The target is heat shock protein 67B2 [Salmo salar], from Lepeophtheirus salmonis.

Target sequence, possibly one domain: MSMGKQLVTRRIINFFLPDRVRSFASSVVLNPTIDYEEFEKYRKEHSKSVVIVDVRDPDELISPGAISGTVNVPLGEIANAFGELNVNEFSAKYGVEKPNATDPLVFFCLKGIRSQSAMDTVKALGFSNTANYVGSYLDWAEKNKS

Starting antibody Fv, numbered sequentially along each chain: VH: DVQLQESGPSLVKPSQTLSLTCSVTGDSISNRSWSWIRKFPGNRLEYMGYVTSLNGNRYNPSLKSRISITRDTSKNQYYLDLNSVTTEDTATYYCANFTLDYWGQGTLVTVSA VL: DIVLTQSPATLSVTPGNSVSLSCRASQSVFNNLHWYQQKSHESPRLLIKAYTQRESGIPSRFSGSGSGTDFTLSINSVETEDFGMYFCQQFLNSRFTFGGGTKLEIK

Computed backbone of the complex, before any changes:
């Protein structure tokens, strides 16, 4: 088994037609700095294992607003989330599986400064496949005006 | 809940290696990161470094060539080794979790000939 | 590294009076500023995390405030058990630093 492992090998298993859960195509390797087009690509691809982390404070998700397909881990919680919580505690608190050390992690905030600090924190904990969406929420919102 | 306890010598001679153990009870050390801190005479705190759940380390640059932090998950312990000590390394040494929410009781180590 | 400067170094107070302790960061730490108390012969004890969040079991007379680079720990109506050292601490980018401390002592 189990848990979230695998894989090159394996997933759950899931070998039922068609393909389902556990196996992803080889993980994408992130550039450390990504732009809007890359961010939207990762956010919209629901079958990928890219975890997109919004490190803003919770009230910022209300105003100026949230971006769907992301998980909120405020900057002040990043060290605890990635350095202290085990897989069960992480998923109970944030609603997604805790990433493995090489799983792709994208960070953003309002302007890209807090998210750089979050990225540096998890890199110091051994997470090697990380990116900062430098334009962050302000760039995203500008490009999503109707 | 989770408790940390430092153990090791209280007296170390200059040029020797200071070796301390942190014993953790109430939780497994395997999936967490763990810290060492010291307090000098005069009440200055210095963060020394940590060992990660991925068995990596990061050390205070001022100590980098002298410090090693390791762990033994089968004993639920992690360790501090500080090489080539001098009298300036006299301090109370604390183990703590990574984010410094909870600390051991501390152990005073005197470096003296 | 981010330098945390605490003032005053020593604060003498009569129990019952209120005090404020200052911590200034050499660059913004956003809300990643934490306060510790250390009484004689005890380990440091986390009081306030993320500059305003009191830890479980910490009396409500302790409160934190501030922003970015300037932070304050307030103790409303100091009690005799509050005397000791107070440290601020930050760990932005997993680079941990402490302030030099403020000693709170009886006047």
């Amino acid at each position: 088994m189990s848990m979230g492992k695998q894989l090159v090998t394996r997933r759950i298993i899931n070998f039922f037609l068609p393909d389902r859960v556990r196996s992803f195509a080889s993980s994408v390797v992130l550039n450390p700095t990504i732009d809007y087009e890359e961010f939207e690509k990762y956010r919209k691809e629901h079958s990928k294992s890219v975890v997109i982390v919004d490190v803003r404070d919770p009230d910022e998700l209300i105003s100026p607003g949230a971006i769907s397909g992301t998980v909120n881990v405020p900057l002040g919680e990043i060290a605890n989330a990635f350095g202290e919580l085990n897989v069960n505690e992480f998923s109970a608190k944030y609603g997604v599986e805790k990433p493995n050390a090489t799983d792709p992690l994208v960070f953003f905030c309002l302007k890209g400064i807090r998210s750089q600090s979050a990225m540096d924190t998890v890199k110091a904990l051994g997470f090697s496949n990380t990116a900062n969406y430098v334009g962050s929420y302000l760039d995203w919102a500008e490009k999503n005006k109707s | 809940d989770v408790q940390l306890q430092e153990s090791g010598p209280s007296l170390v001679k200059p040029s020797q290696t200071l070796s301390l153990t942190c014993s953790v009870t109430g939780d497994s050390i395997s999936n967490r990161s763990w810290s060492w801190i010291r307090k000098f005479p005069g009440n200055r705190l210095e963060y020394m470094g940590y060992v990660t759940s991925l068995n990596g380390n990061r050390y205070n640059p001022s100590l980098k060539s002298r410090i090693s932090i390791t762990r033994d998950t089968s004993k639920n312990q992690y360790y501090l080794d500080l090489n080539s000590v001098t009298t300036e390394d006299t301090a109370t040494y604390y183990c703590a979790n990574f984010t410094l929410d909870y600390w051991g009781q501390g152990t005073l180590v005197t470096v003296s000939a | 590294d981010i330098v945390l400067t605490q003032s005053p170094a020593t604060l003498s107070v009569t129990p019952g009076n209120s005090v404020s302790l200052s911590c200034r960061a050499s660059q913004s730490v956003f809300n990643n500023l934490h306060w510790y108390q250390q009484k004689s012969h005890e380990s440091p004890r986390l009081l306030i995390k993320a500059y305003t969040q009191r830890e479980s079991g910490i009396p409500s007379r302790f409160s934190g405030s501030g922003s970015g680079t300037d932070f304050t720990l307030s103790i409303n109506s100091v009690e005799t058990e509050d005397f000791g050292m107070y440290f601020c601490q930050q760990f932005l980018n997993s680079r941990f630093t402490f302030g030099g401390g403020t000693k709170l002592e009886i006047k």

All structures and binding outcomes here are computed predictions, untested by experiment.

## Trial 1: Heavy-chain 54

Heavy-chain Leu54, in CDR-H2, rests against target loop residues Ala101 and Gly126. What happens with tryptophan in its place?

Result: Predicted binding is much weaker, and the starting design remains the baseline. The complex cannot be modelled with confidence, so the new contacts are unknown. The rigid double ring may be too bulky here.

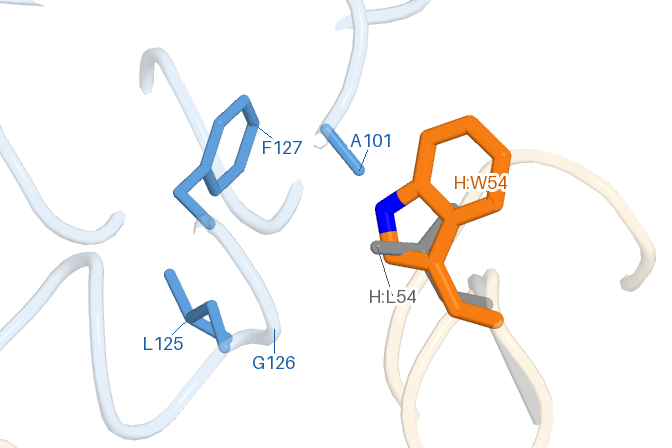
Tryptophan in place of heavy-chain Leu54, near target Ala101 and Gly126, with the old side chain gray, the new one orange and target residues blue. Throughout, dashed lines are the polar contacts of just the one model drawn; the text goes by what most predictions agree on, which may be fewer bonds.

## Trial 2: Light-chain 32

Light-chain Asn32, in CDR-L1, grazes target Leu75 and Gly76. How does leucine in its place fare?

Result: The edit is predicted to strengthen binding and joins the baseline. Leu32 packs against target Leu75, a helix residue that probably prefers a hydrocarbon neighbor to a polar amide. Light-chain Phe91 shifts from target Ala79 to Gly76, and CDR-L3 loses some packing at target Ser117 and Asp120.

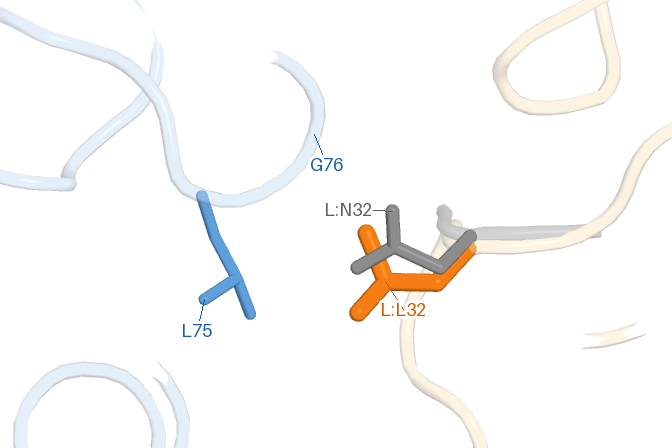
Leucine in place of light-chain Asn32, with target Leu75 and Gly76.

## Trial 3: Heavy-chain 54

What does glutamine do in place of heavy-chain Leu54, which lies against target Ala101 and Gly126?

Result: Predicted binding is about the same, so the baseline stands. Gln54 keeps only the Ala101 contact, while heavy-chain Thr99 gains packing and a backbone hydrogen bond with target Glu84. A flexible polar side chain seems acceptable here.

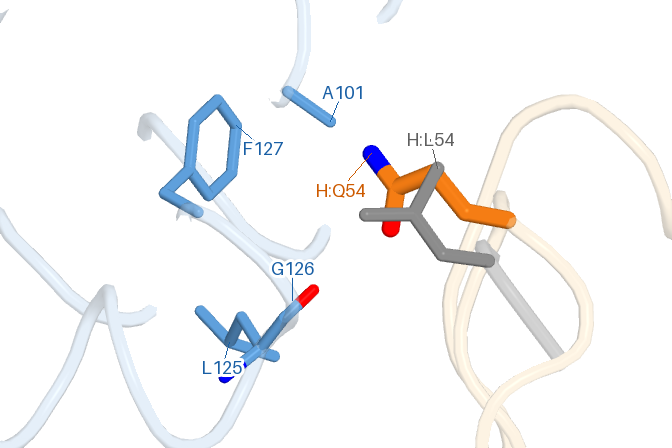
Glutamine in place of heavy-chain Leu54, with target Ala101 and Gly126.

## Trial 4: Heavy-chain 54

Methionine is flexible and nonpolar. How does it do in place of heavy-chain Leu54, against the same two target residues?

Result: There is no appreciable change in predicted binding, and leucine stays. Met54 keeps both contacts and reaches target Phe127, and heavy-chain Thr99 again engages target Glu84. The extra reach apparently adds little.

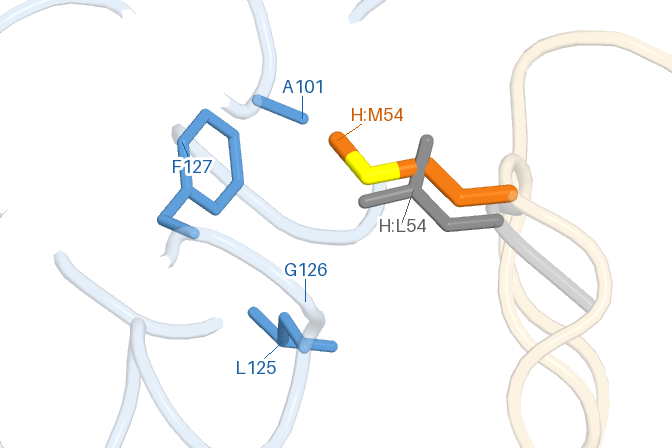
Methionine in place of heavy-chain Leu54, with target Ala101, Gly126 and Phe127.

## Trial 5: Light-chain 55

Light-chain Glu55, in CDR-L2, has no consistent contact with the target. Does methionine in its place matter?

Result: Predicted binding holds level, and the edit is dropped. Met55 also stays clear of the target, which probably explains why removing the charge matters so little.

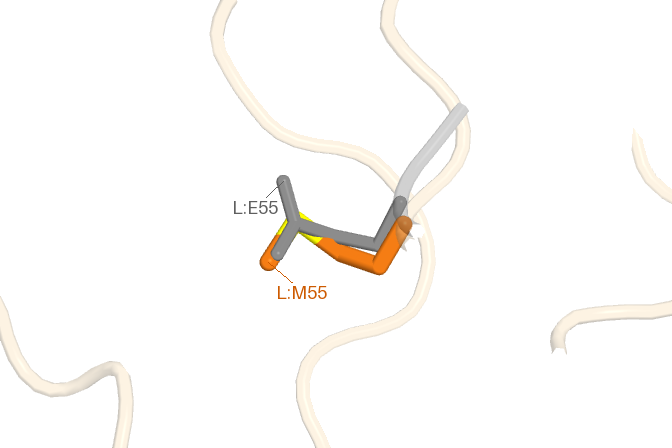
Methionine in place of light-chain Glu55, with no target residue near enough to draw.

## Trial 6: Heavy-chain 54 and light-chain 92

Heavy-chain Leu54 meets target Ala101 and Gly126, while light-chain Leu92, in CDR-L3, skims target Ser117. What follows from valine in place of Leu54 together with tyrosine in place of Leu92?

Result: The pair is predicted to weaken binding greatly, and neither edit is kept. Val54 only brushes target Leu125 and Gly126. Tyr92 packs against Ser117, while light-chain Asn93 loses its packing there. Valine may be too short, or tyrosine may crowd its neighbor, but their effects cannot be separated.

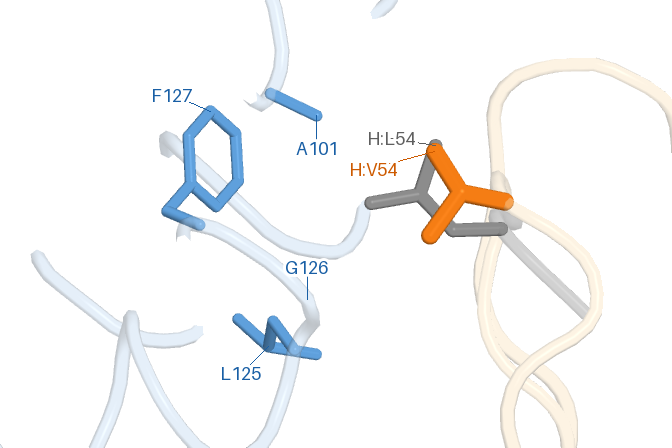
Valine in place of heavy-chain Leu54, with target Ala101, Leu125 and Gly126.

## Trial 7: Heavy-chain 99

Heavy-chain Thr99, in CDR-H3, sits against target helix residues Ala79 and Asn80. What is the effect of tyrosine in its place?

Result: Predicted binding is far weaker, so threonine stays. No reliable bound arrangement emerges. A likely explanation is that the aromatic ring cannot fit so close to the helix.

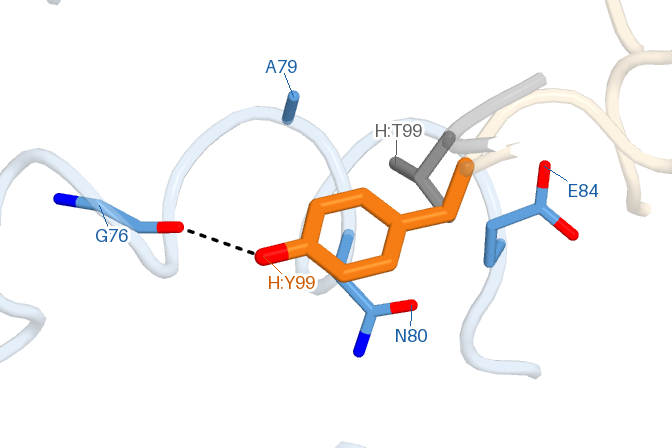
Tyrosine in place of heavy-chain Thr99, with target Ala79 and Asn80.

## Trial 8: Heavy-chain 98 and light-chain 94

Heavy-chain Phe98, in CDR-H3, contacts target Ala79, Glu84 and Leu125, and its backbone hydrogen-bonds to Glu84. Light-chain Ser94, in CDR-L3, lightly touches target Thr121. How does the design fare with leucine in place of each?

Result: Predicted binding is much stronger, and both edits enter the baseline. Leu98 keeps the hydrogen bond and packs against target Gly83 and Glu84. Leu94 covers target Thr121 and Leu125, although light-chain Asn93 loses its packing on target Ser117. Leu125 thus changes partners, and the two leucines may share the space better, but neither can be credited alone.

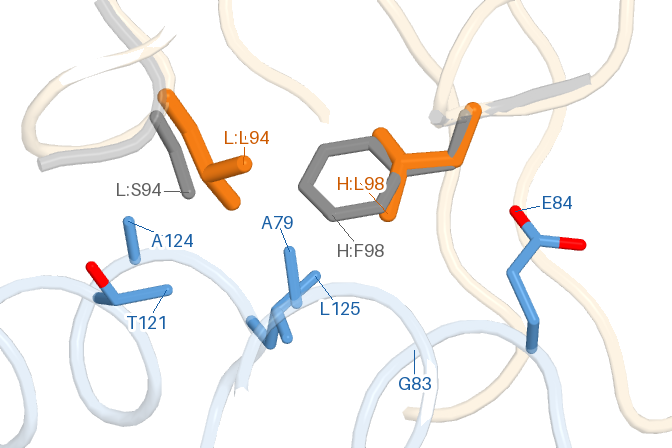
Leucines in place of heavy-chain Phe98 and light-chain Ser94, with target Gly83, Glu84, Thr121 and Leu125.

## Trial 9: Heavy-chain 102

Heavy-chain Tyr102, at the end of CDR-H3, makes glancing contact with target Glu84. What does isoleucine in its place do?

Result: This edit is predicted to weaken binding sharply and is discarded. Ile102 has no lasting target contact. Heavy-chain Ser33 trades its backbone hydrogen bond with target Gly83 for bonds to Glu84, and heavy-chain Ser53 gains one to Gly83. Heavy-chain Tyr50 loses its bond to target Ala124, and heavy-chain Leu54 leaves target Ala101. Such scattered changes suggest that the tyrosine helps position the binding loops.

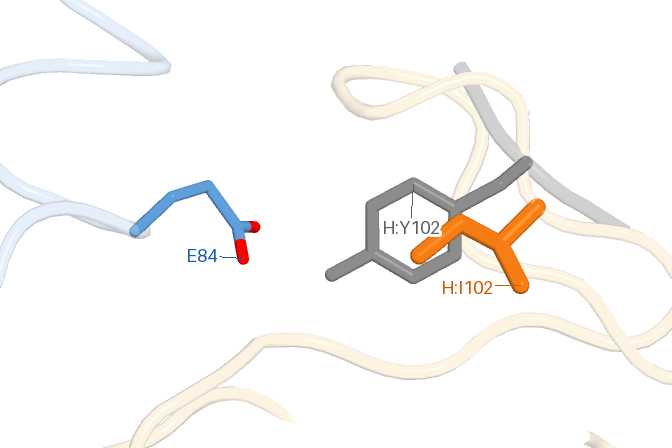
Isoleucine in place of heavy-chain Tyr102, with target Glu84.

## Trial 10: Light-chain 92

Light-chain Leu92 only skims target Ser117. What about isoleucine in its place?

Result: Predicted binding is essentially unchanged, and the baseline keeps leucine. Ile92 touches Ser117 just as lightly, so the two isomers seem interchangeable. Heavy-chain Asn97 gains a hydrogen bond to target Glu84, with no evident benefit.

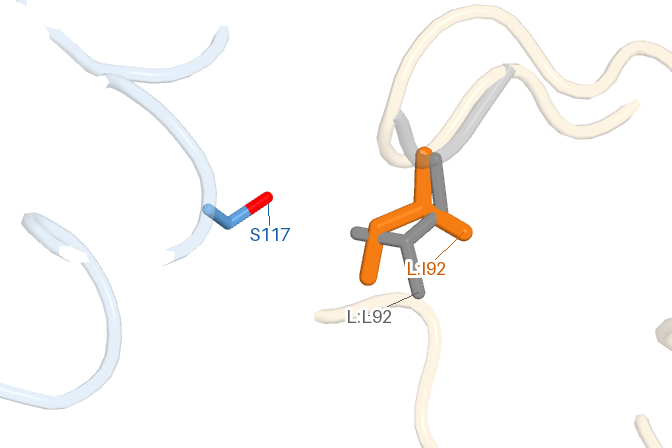
Isoleucine in place of light-chain Leu92, with target Ser117.

## Trial 11: Light-chain 93

Light-chain Asn93, in CDR-L3, hydrogen-bonds to target Ser117. How does isoleucine in its place compare?

Result: Predicted binding is stronger, and the edit is carried forward. Ile93 gives up the hydrogen bond and lies against target Asp120, presumably its hydrocarbon portion. Covering this helix surface may be worth more than a polar bond that competes with water.

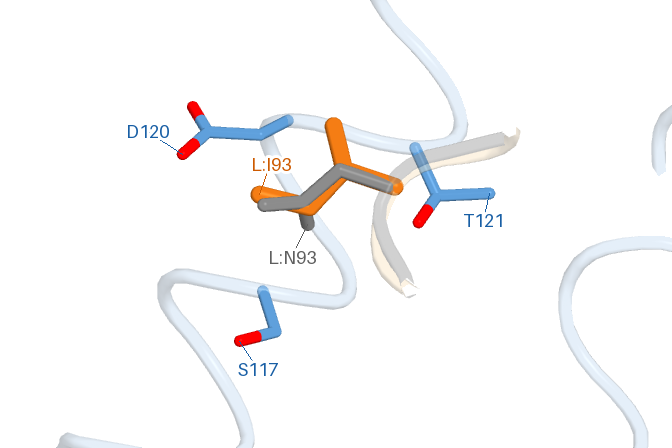
Isoleucine in place of light-chain Asn93, with target Ser117 and Asp120.

## Trial 12: Heavy-chain 52 and light-chain 91

Heavy-chain Thr52, in CDR-H2, packs against target Leu125, and light-chain Phe91, in CDR-L3, grazes target Gly76. What comes of serine in place of Thr52 with asparagine in place of Phe91?

Result: Together they leave predicted binding about level, and neither is adopted. Ser52 still packs against Leu125 and adds a hydrogen bond to its backbone, while heavy-chain Leu54 reaches target Phe127. Asn91 makes no regular contact. Both edits may be neutral, or they may offset each other.

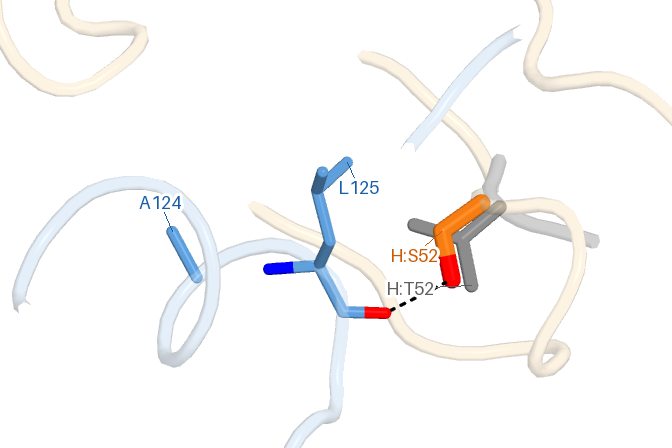
Serine in place of heavy-chain Thr52, with target Ala124 and Leu125.

## Trial 13: Light-chain 31

Light-chain Asn31, in CDR-L1, brushes target Asp57 and Gly76. What happens with glycine in its place?

Result: The edit is predicted to weaken binding, so asparagine remains. Gly31 loses touch with the target. Light-chain Leu32 and Phe91 settle against target Gly76, while light-chain Ile93 leaves target Asp120. Glycine may loosen the loop, besides removing a polar partner for Asp57.

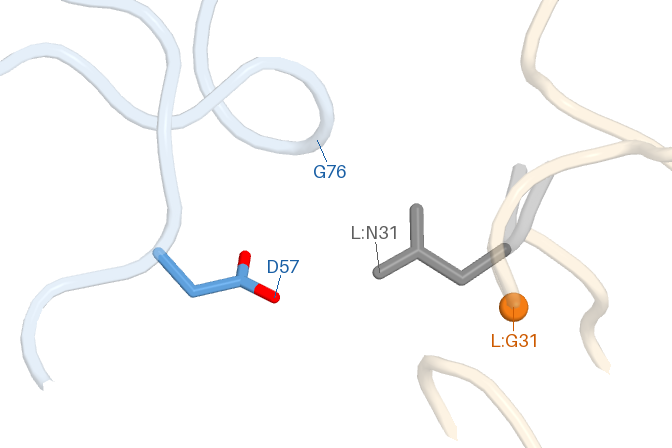
Glycine in place of light-chain Asn31, with target Asp57 and Gly76.

## Trial 14: Heavy-chain 56 and 57

Heavy-chain Gly56 and Asn57, in CDR-H2, have no consistent target contact. What is the effect of valine in place of Gly56 and isoleucine in place of Asn57?

Result: Predicted binding barely moves, and the baseline stands. Val56 reaches target Leu125, while Ile57 stays out of contact. Heavy-chain Leu54 gains target Phe127, but heavy-chain Ser33 loses its backbone hydrogen bond with target Gly83, so gains and losses may cancel.

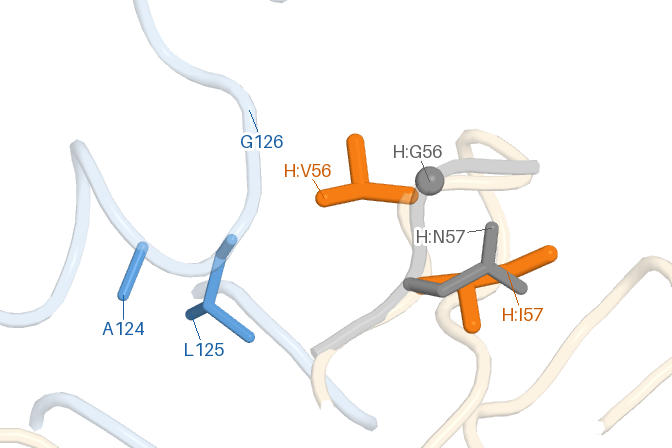
Valine and isoleucine in place of heavy-chain Gly56 and Asn57, with target Leu125 and Gly126.

## What the target wants

The best design carries heavy-chain Leu98 and light-chain Leu32, Ile93 and Leu94. Its interface is modelled with confidence, and its predicted binding is far stronger than that of the starting design.

Final sequence: VH: DVQLQESGPSLVKPSQTLSLTCSVTGDSISNRSWSWIRKFPGNRLEYMGYVTSLNGNRYNPSLKSRISITRDTSKNQYYLDLNSVTTEDTATYYCANLTLDYWGQGTLVTVSA VL: DIVLTQSPATLSVTPGNSVSLSCRASQSVFNLLHWYQQKSHESPRLLIKAYTQRESGIPSRFSGSGSGTDFTLSINSVETEDFGMYFCQQFLILRFTFGGGTKLEIK

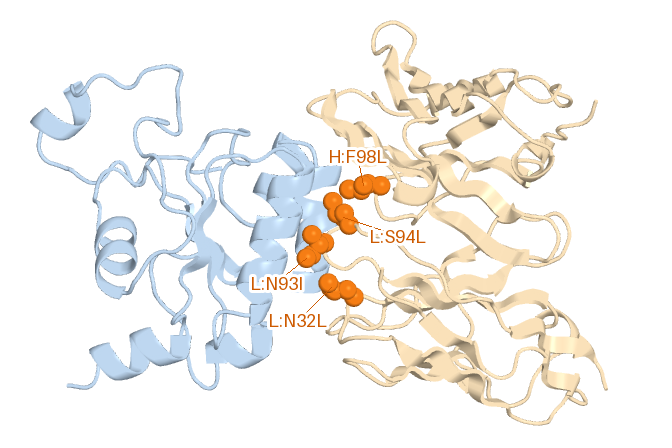
The final complex, with the target pale blue, the binder pale orange and the changed side chains as orange spheres.

The predictions favor medium-sized aliphatic side chains against the target's helices: light-chain Leu32 on Leu75, light-chain Ile93 on Asp120 and, tested only as a pair, light-chain Leu94 on Thr121 and Leu125 with heavy-chain Leu98 on Gly83 and Glu84.

Several unedited residues also carry the modelled interface. Heavy-chain Arg32 forms a salt bridge with target Glu89. Heavy-chain Arg32, Ser33 and Tyr50 hydrogen-bond to the target backbone at Glu84, Gly83 and Ala124 respectively, as light-chain Tyr51 does at Gly76. Light-chain Phe30 covers target Leu75, Ile113 and Arg114.

The predictions also favor keeping the small threonine at heavy-chain 99, tyrosine at heavy-chain 102 and asparagine at light-chain 31, while heavy-chain 54 accepts leucine, methionine or glutamine. They argue against tryptophan at heavy-chain 54, tyrosine at heavy-chain 99, isoleucine at heavy-chain 102, glycine at light-chain 31, and the pairing of heavy-chain Val54 with light-chain Tyr92.